# Editing a nanobody against a YqcC-like protein

The target is a YqcC-like domain-containing protein from an unclassified Halothiobacillus, possibly just one domain of it.

Target sequence: MGGAIMASKTPSASELFSLLDEIAHILREIGLNTERPTDAAMASTAPFCFDTLAFHAWLEWVFLPRMQQTIEQERNLAAPCNIAPLAEYQFATYAEPTHHLLALLTELDTQINAYFHLPMENQK

Starting nanobody: EVKLVESGGGLVQPGGSLRLSCAASGSTLRISYMGWYRQTPGKQRDLVADISRRGSANYGDSVKGRFTISRDNTKNTVYLQMNSLKPEDTAVYYCYGYVNPDRDYWGQGTQVTVSS

Modelled complex:
């Protein structure tokens, strides 16, 4: 009676799109979805649009659509995806139940970096 | 354009079952999640159930344990199995689809009537 061996593989684009969609779904389920921000707010040059957008609004309207477009258009990422540590920091003050959302963002970092063949960030 | 087409509504006795189907027709767009809302006259639409592409489902409290949502991503179709139906389940049931980041789609609704 041997244990099953699960093959480790690079995710497909379809699997990534489904993960991005699940993250958007969780935002709505826990009440963190928003109305569309202004174009000016979304065009902020500050990291994560911190001067114009709440973190969850930046996730919904900037990060997720941009990642989807990058994959759809077969473009490369300039640097590894490392959103989970930022999300953990930002969500620490949220009243909403964000633990599942954070777990999905952690999974996203792993899957995106595998897809683009990029290293995971150091986690010290 | 996404068009949502419902089927399966009707009249049923209390304790009975119905299965609703909703297909997205004419579309190749990825629908992020699909589901069902219901509305009685004079009230807002209430979530019955929704389901993500990965199969993560959420249910309204009044239907948990009695209703089951599922979807077939290859057909862009969502199903609602409704068991142990009660008179308070009587409503118009609307299929719902969401395309990230900001496009909501609604079906025209199908009447479900639970009457002795």
């Amino acid at each position: 009676m041997g244990g099953a061996i699960m093959a480790s593989k690079t995710p497909s684009a379809s699997e990534l799109f489904s993960l991005l969609d699940e993250i958007a779904h969780i935002l709505r389920e826990i009440g963190l979805n928003t109305e569309r921000p202004t174009d000016a707010a979304m065009a902020s040059t500050a990291p994560f649009c911190f001067d114009t957008l709440a973190f969850h609004a930046w996730l919904e309207w900037v990060f997720l659509p941009r990642m989807q477009q990058t994959i759809e258009q077969e473009r490369n990422l300039a640097a590894p995806c490392n959103i989970a540590p930022l999300a953990e920091y930002q969500f620490a003050t949220y009243a909403e139940p964000t633990h599942h959302l954070l777990a999905l963002l952690t999974e996203l970092d792993t899957q995106i970096n595998a897809y683009f063949h990029l290293p995971m960030e150091n986690q010290k | 354009e996404v068009k949502l087409v419902e089927s399966g509504g009707g009249l049923v006795q209390p304790g009975g079952s119905l299965r609703l189907s909703c297909a997205a027709s004419g579309s190749t767009l990825r629908i992020s999640y699909m589901g069902w809302y219901r509305q009685t006259p004079g009230k807002q639409r209430d979530l019955v159930a929704d389901i993500s592409r990965r199969g993560s489902a959420n249910y309204g409290d009044s239907v948990k344990g009695r209703f089951t949502i599922s979807r077939d991503n290859t057909k862009n179709t969502v199903y609602l199995q409704m068991n142990s139906l009660k008179p308070e389940d009587t409503a118009v049931y609307y299929c719902y689809g969401y395309v990230n980041p900001d496009r909501d789609y609604w079906g025209q609704g199908t009447q479900v009537t639970v009457s002795s």

Every structure and binding outcome here is computed, with nothing measured. Numbering runs sequentially along each chain, without an antibody scheme, and edited positions always belong to the binder.

The starting design, our first running best, sits against a helical face. Its CDR1 reaches target F17, D21, H25, R28 and Q68. CDR2 covers target S18, L19, E22, H25 and E29 and forms a salt bridge with E107, while CDR3 rests on target W61 and P65.

## 1. Position 58

Problem: Is N to L at position 58 harmful or helpful?

Solution: Harmful, the prediction suggests. In CDR2, N58 lies against target E29; with leucine, no reliable pose emerges. A polar amide may suit that acidic neighbour better in this setting. The starting design stays.

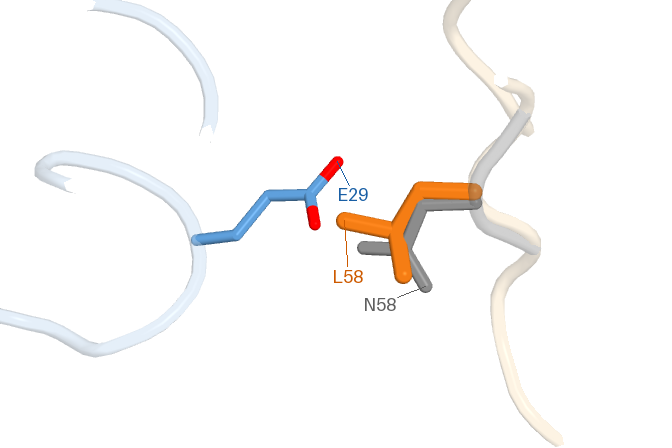
N to L at position 58 beside target E29, with the old side chain gray, the new one orange and target residues blue. Only one of the repeated predictions is pictured each time, with dashes for its possible hydrogen bonds; the text goes by what most predictions agree on, which may be fewer bonds.

## 2. Positions 52 and 100

Problem: How does a variant with S to N at position 52 and N to H at position 100 stack up against the running best?

Solution: Behind it on predicted binding. S52 in CDR2 hydrogen-bonds to target E22 and leans on H25, while N100 in CDR3 only grazes target L20, D21, A24 and Q68. Both replacements are bulkier, but the variant's placement is uncertain and neither can be singled out.

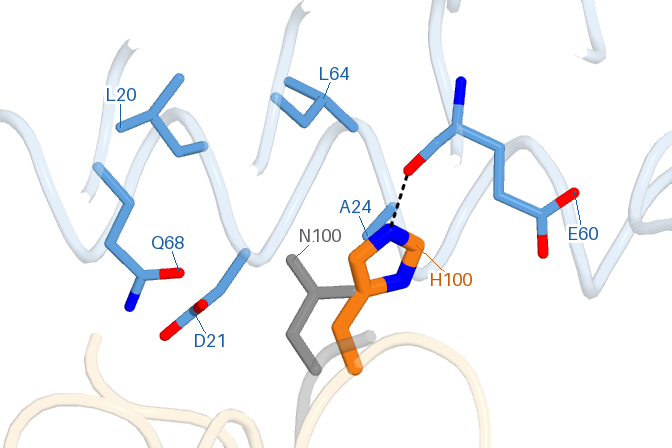
N to H at position 100 near target D21, A24 and Q68.

## 3. Position 54

Problem: R to K at position 54: good idea or bad idea for binding?

Solution: Bad idea; predicted binding drops. R54 in CDR2 lies across target S18, L19 and E22 and pairs with E107. Lysine keeps the charge but yields no dependable pose, so arginine's reach and broad, flat tip may matter.

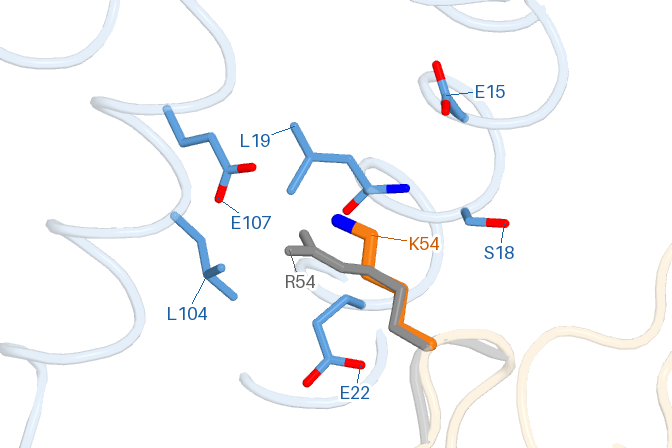
R to K at position 54 near target S18, L19, E22 and E107.

## 4. Position 104

Problem: Is D to N at position 104 harmful or helpful?

Solution: Harmful, by the prediction. D104 in CDR3 has no lasting contact with the target, yet removing its charge leaves the pose in doubt. The contacts do not explain this.

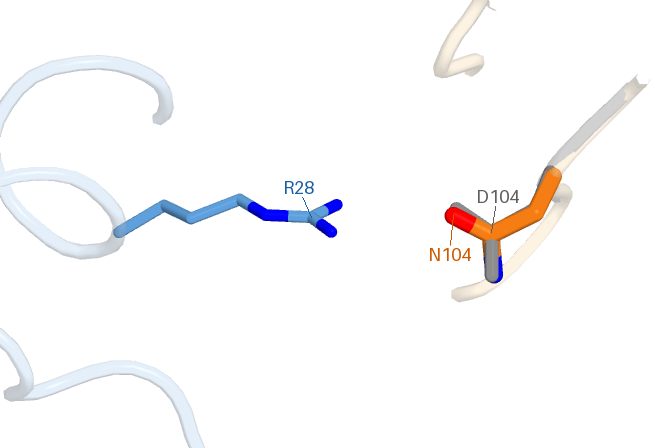
D to N at position 104, with target R28.

## 5. Positions 33 and 58

Problem: How does a variant with Y to W at position 33 and N to L at position 58 compare with the running best?

Solution: Far ahead in predicted binding, and it becomes the running best. Y33 in CDR1 packs against target H25 and R28 and hydrogen-bonds to R28. W33 gives up that bond but extends the packing to A24. L58 touches target E29, as asparagine did. Since leucine alone fared worse, tryptophan's broader ring probably drives the gain.

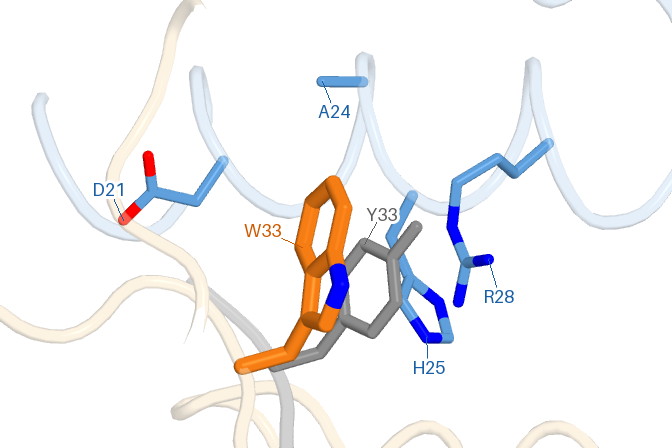
Y to W at position 33 beside target A24, H25 and R28.

## 6. Position 102

Problem: D to S at position 102: good idea or bad idea?

Solution: Bad idea; predicted binding falls sharply. D102 in CDR3 rests on target W61, and the serine variant has no convincing pose. Serine is shorter and uncharged, and either difference could matter.

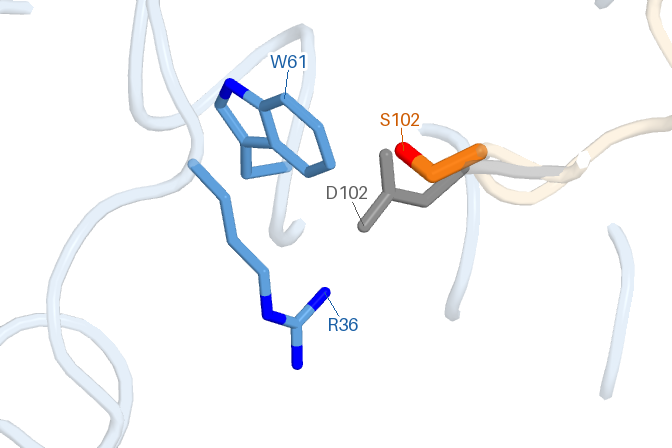
D to S at position 102 near target R36 and W61.

## 7. Positions 58 and 101

Problem: Is L to E at position 58 with P to I at position 101 harmful or helpful?

Solution: Very harmful, as modelled. L58 contacts target E29 and P101 in CDR3 contacts target P65, but the variant cannot be placed with confidence. Glutamate may repel E29, and losing proline may loosen the loop; the two effects cannot be separated.

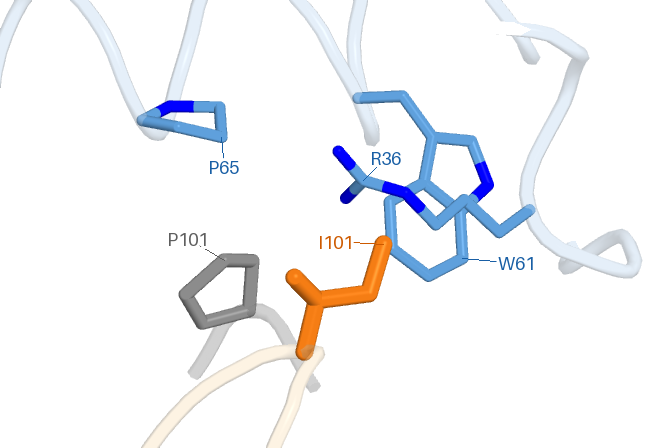
P to I at position 101 near target W61 and P65.

## 8. Position 32

Problem: How does S to N at position 32 stack up against the running best?

Solution: Far behind in predicted binding. S32 in CDR1 sits against target D21 and hydrogen-bonds to it. Asparagine can also donate hydrogen bonds, but no trustworthy pose results, perhaps because space is tight.

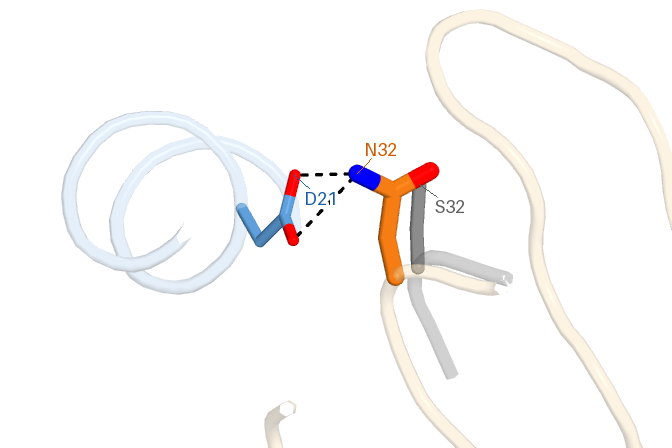
S to N at position 32 beside target D21.

## 9. Position 32

Problem: S to T at position 32: good idea or bad idea?

Solution: Bad idea; expected binding drops steeply. Threonine retains the hydroxyl that serine offers target D21 and adds only a methyl group, yet the pose again becomes uncertain. This too suggests there is little spare room.

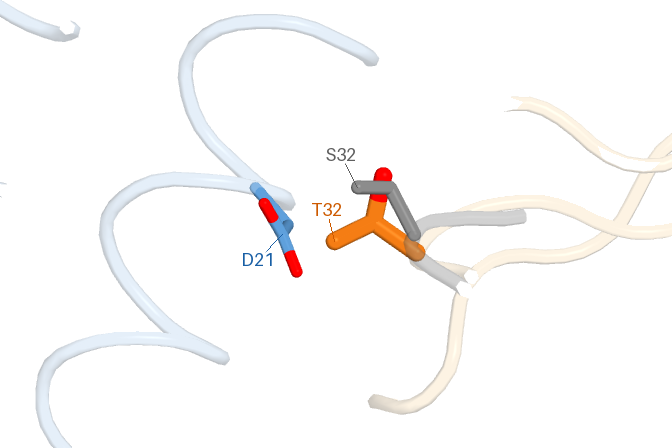
S to T at position 32 beside target D21.

## 10. Position 58

Problem: Is L to V at position 58 harmful or helpful?

Solution: Very harmful, the prediction says. Leucine reaches target E29, whereas valine gives no settled pose. Shorter and branched next to the backbone, it may fall short of that contact.

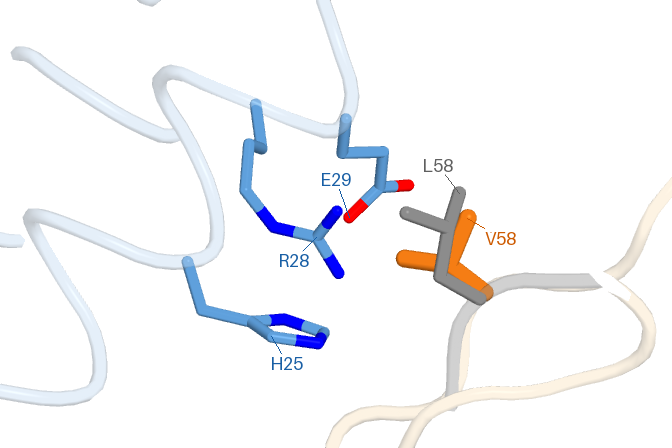
L to V at position 58 near target H25, R28 and E29.

## 11. Position 104

Problem: How does D to E at position 104 measure up to the running best?

Solution: Ahead on predicted binding, so E104 is carried forward. Neither residue touches the target consistently, leaving the gain unexplained by contacts. Together with the asparagine result, it hints that negative charge is useful here.

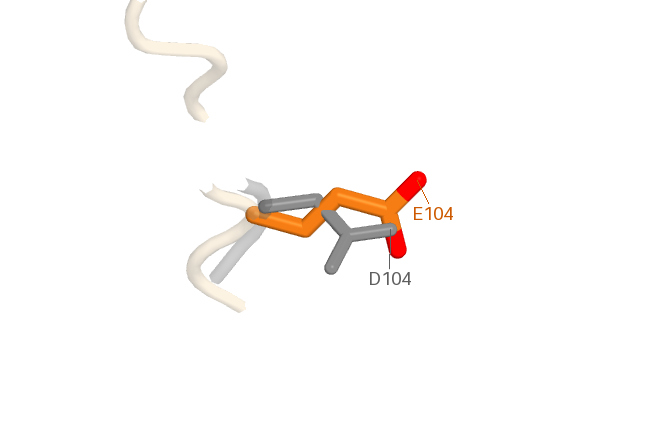
D to E at position 104, with no target residue close enough to draw.

## 12. Positions 32 and 54

Problem: S to T at position 32 with R to L at position 54: good idea or bad idea?

Solution: Bad idea; predicted binding is much weaker, with no credible pose. The edits disturb S32's bond to target D21 and remove the charge that pairs with target E107. T32 already fared badly alone, so leucine's share is unknown.

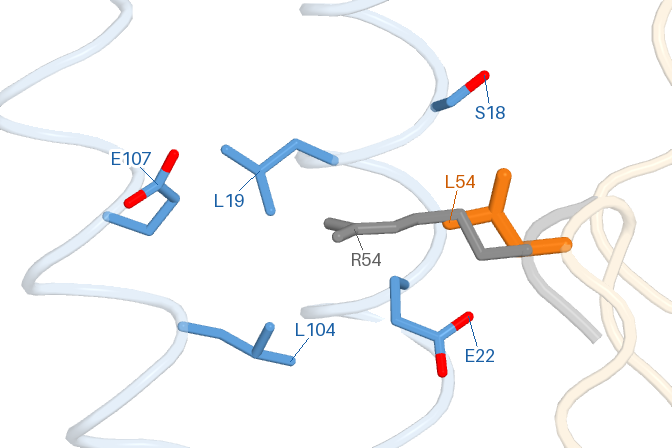
R to L at position 54 near target L19, E22 and E107.

## 13. Position 52

Problem: Is S to T at position 52 harmful or helpful?

Solution: Helpful, as computed, and T52 joins the running best. It preserves serine's hydrogen bond to target E22 and contact with H25, and now packs against E22 as well. The added methyl plausibly tightens the fit, although binder R53 loses its hydrogen bond to target S18.

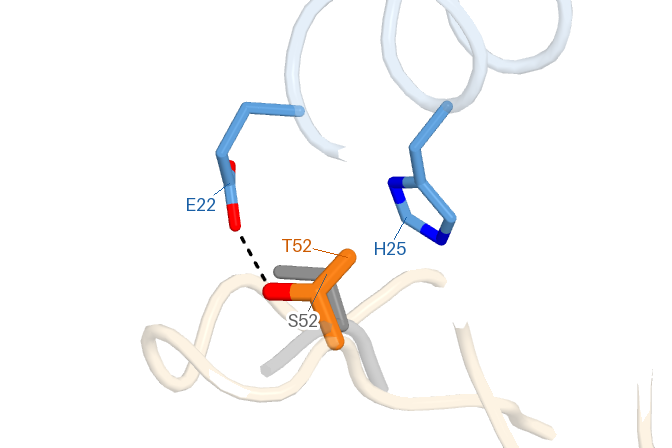
S to T at position 52 beside target E22 and H25.

## 14. Position 58

Problem: How does L to W at position 58 stack up against the running best?

Solution: Far behind in predicted binding. The nanobody adopts a different pose, with W58 against target H99 where L58 met target E29. The large ring may not fit the original site.

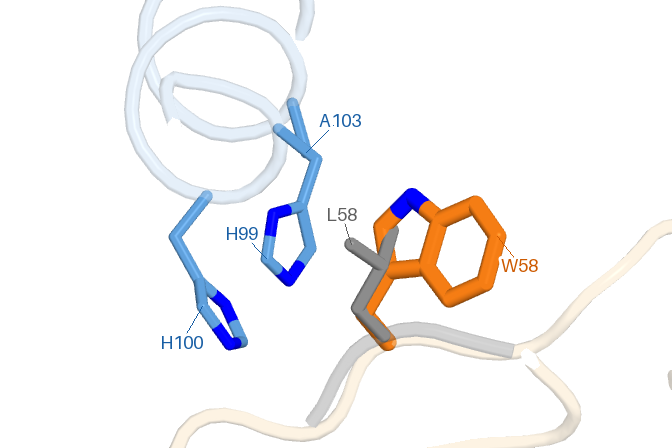
L to W at position 58 near target H99, H100 and A103.

## 15. Position 33

Problem: W to R at position 33: good idea or bad idea?

Solution: Bad idea; modelled binding falls a long way. W33 covers target A24, H25 and R28, while arginine keeps only R28, bringing two positive charges together. Binder R30 loses target F17 and D21, and binder D50 loses its bond to target H25. New contacts, from binder R53, S56 and P101 to target D21, H25 and W61 respectively, apparently cannot compensate.

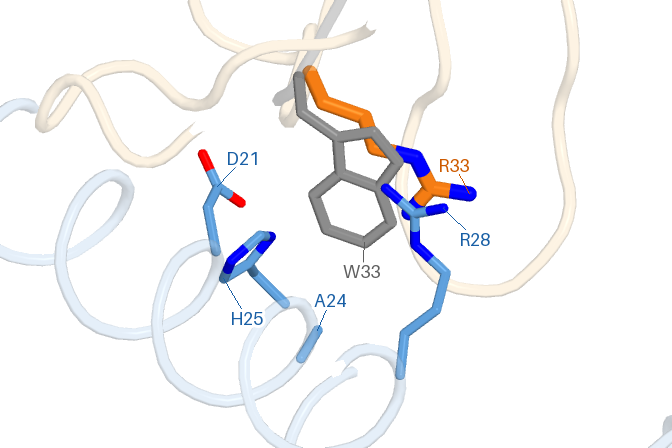
W to R at position 33 near target A24, H25 and R28.

## 16. Position 33

Problem: Is W to Y at position 33 harmful or helpful?

Solution: Harmful, by the prediction, so tryptophan stays. Tyrosine packs on target H25 and R28 and regains the hydrogen bond to R28, but misses A24. This single edit suggests that wider coverage is worth more than that bond.

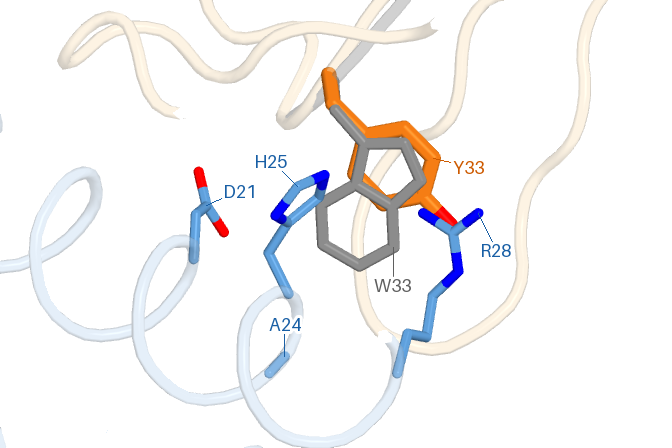
W to Y at position 33 near target A24, H25 and R28.

## The resulting design

The overall best is variant 13, which carries W33, T52, L58 and E104. It has a confidently modelled interface and is predicted to bind far better than the start.

Final nanobody: EVKLVESGGGLVQPGGSLRLSCAASGSTLRISWMGWYRQTPGKQRDLVADITRRGSALYGDSVKGRFTISRDNTKNTVYLQMNSLKPEDTAVYYCYGYVNPDREYWGQGTQVTVSS

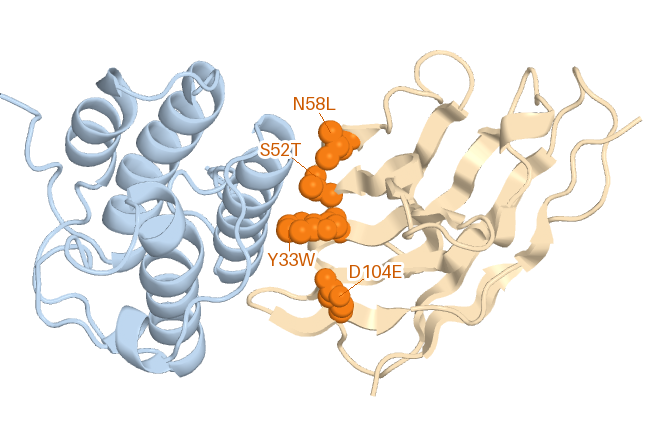
The final complex, with the target pale blue, the binder pale orange and side chains that differ from the start as orange spheres.

## What this target wants

The predictions favor a broad aromatic side chain at binder position 33, spanning target A24, H25 and R28. They favor small hydroxyl residues facing the helix's acids: serine at 32 for target D21 and threonine at 52 for target E22. Arginine at 54 bridges to target E107. Leucine at 58 serves against target E29, though it is supported only alongside W33.

In CDR3, the models keep P101 and D102 against target P65 and W61, and prefer glutamate at 104 for unclear reasons. Other binder residues complete the modelled interface: R30 pairs with target D21, D50 with target H25 and R28, S56 with target E22, and N100 with target D21 and Q68.

The predictions disfavor extra bulk at 32, positive charge at 33 beside target R28, lysine at 54, valine or tryptophan at 58, and the neutral replacements tried at 102 and 104.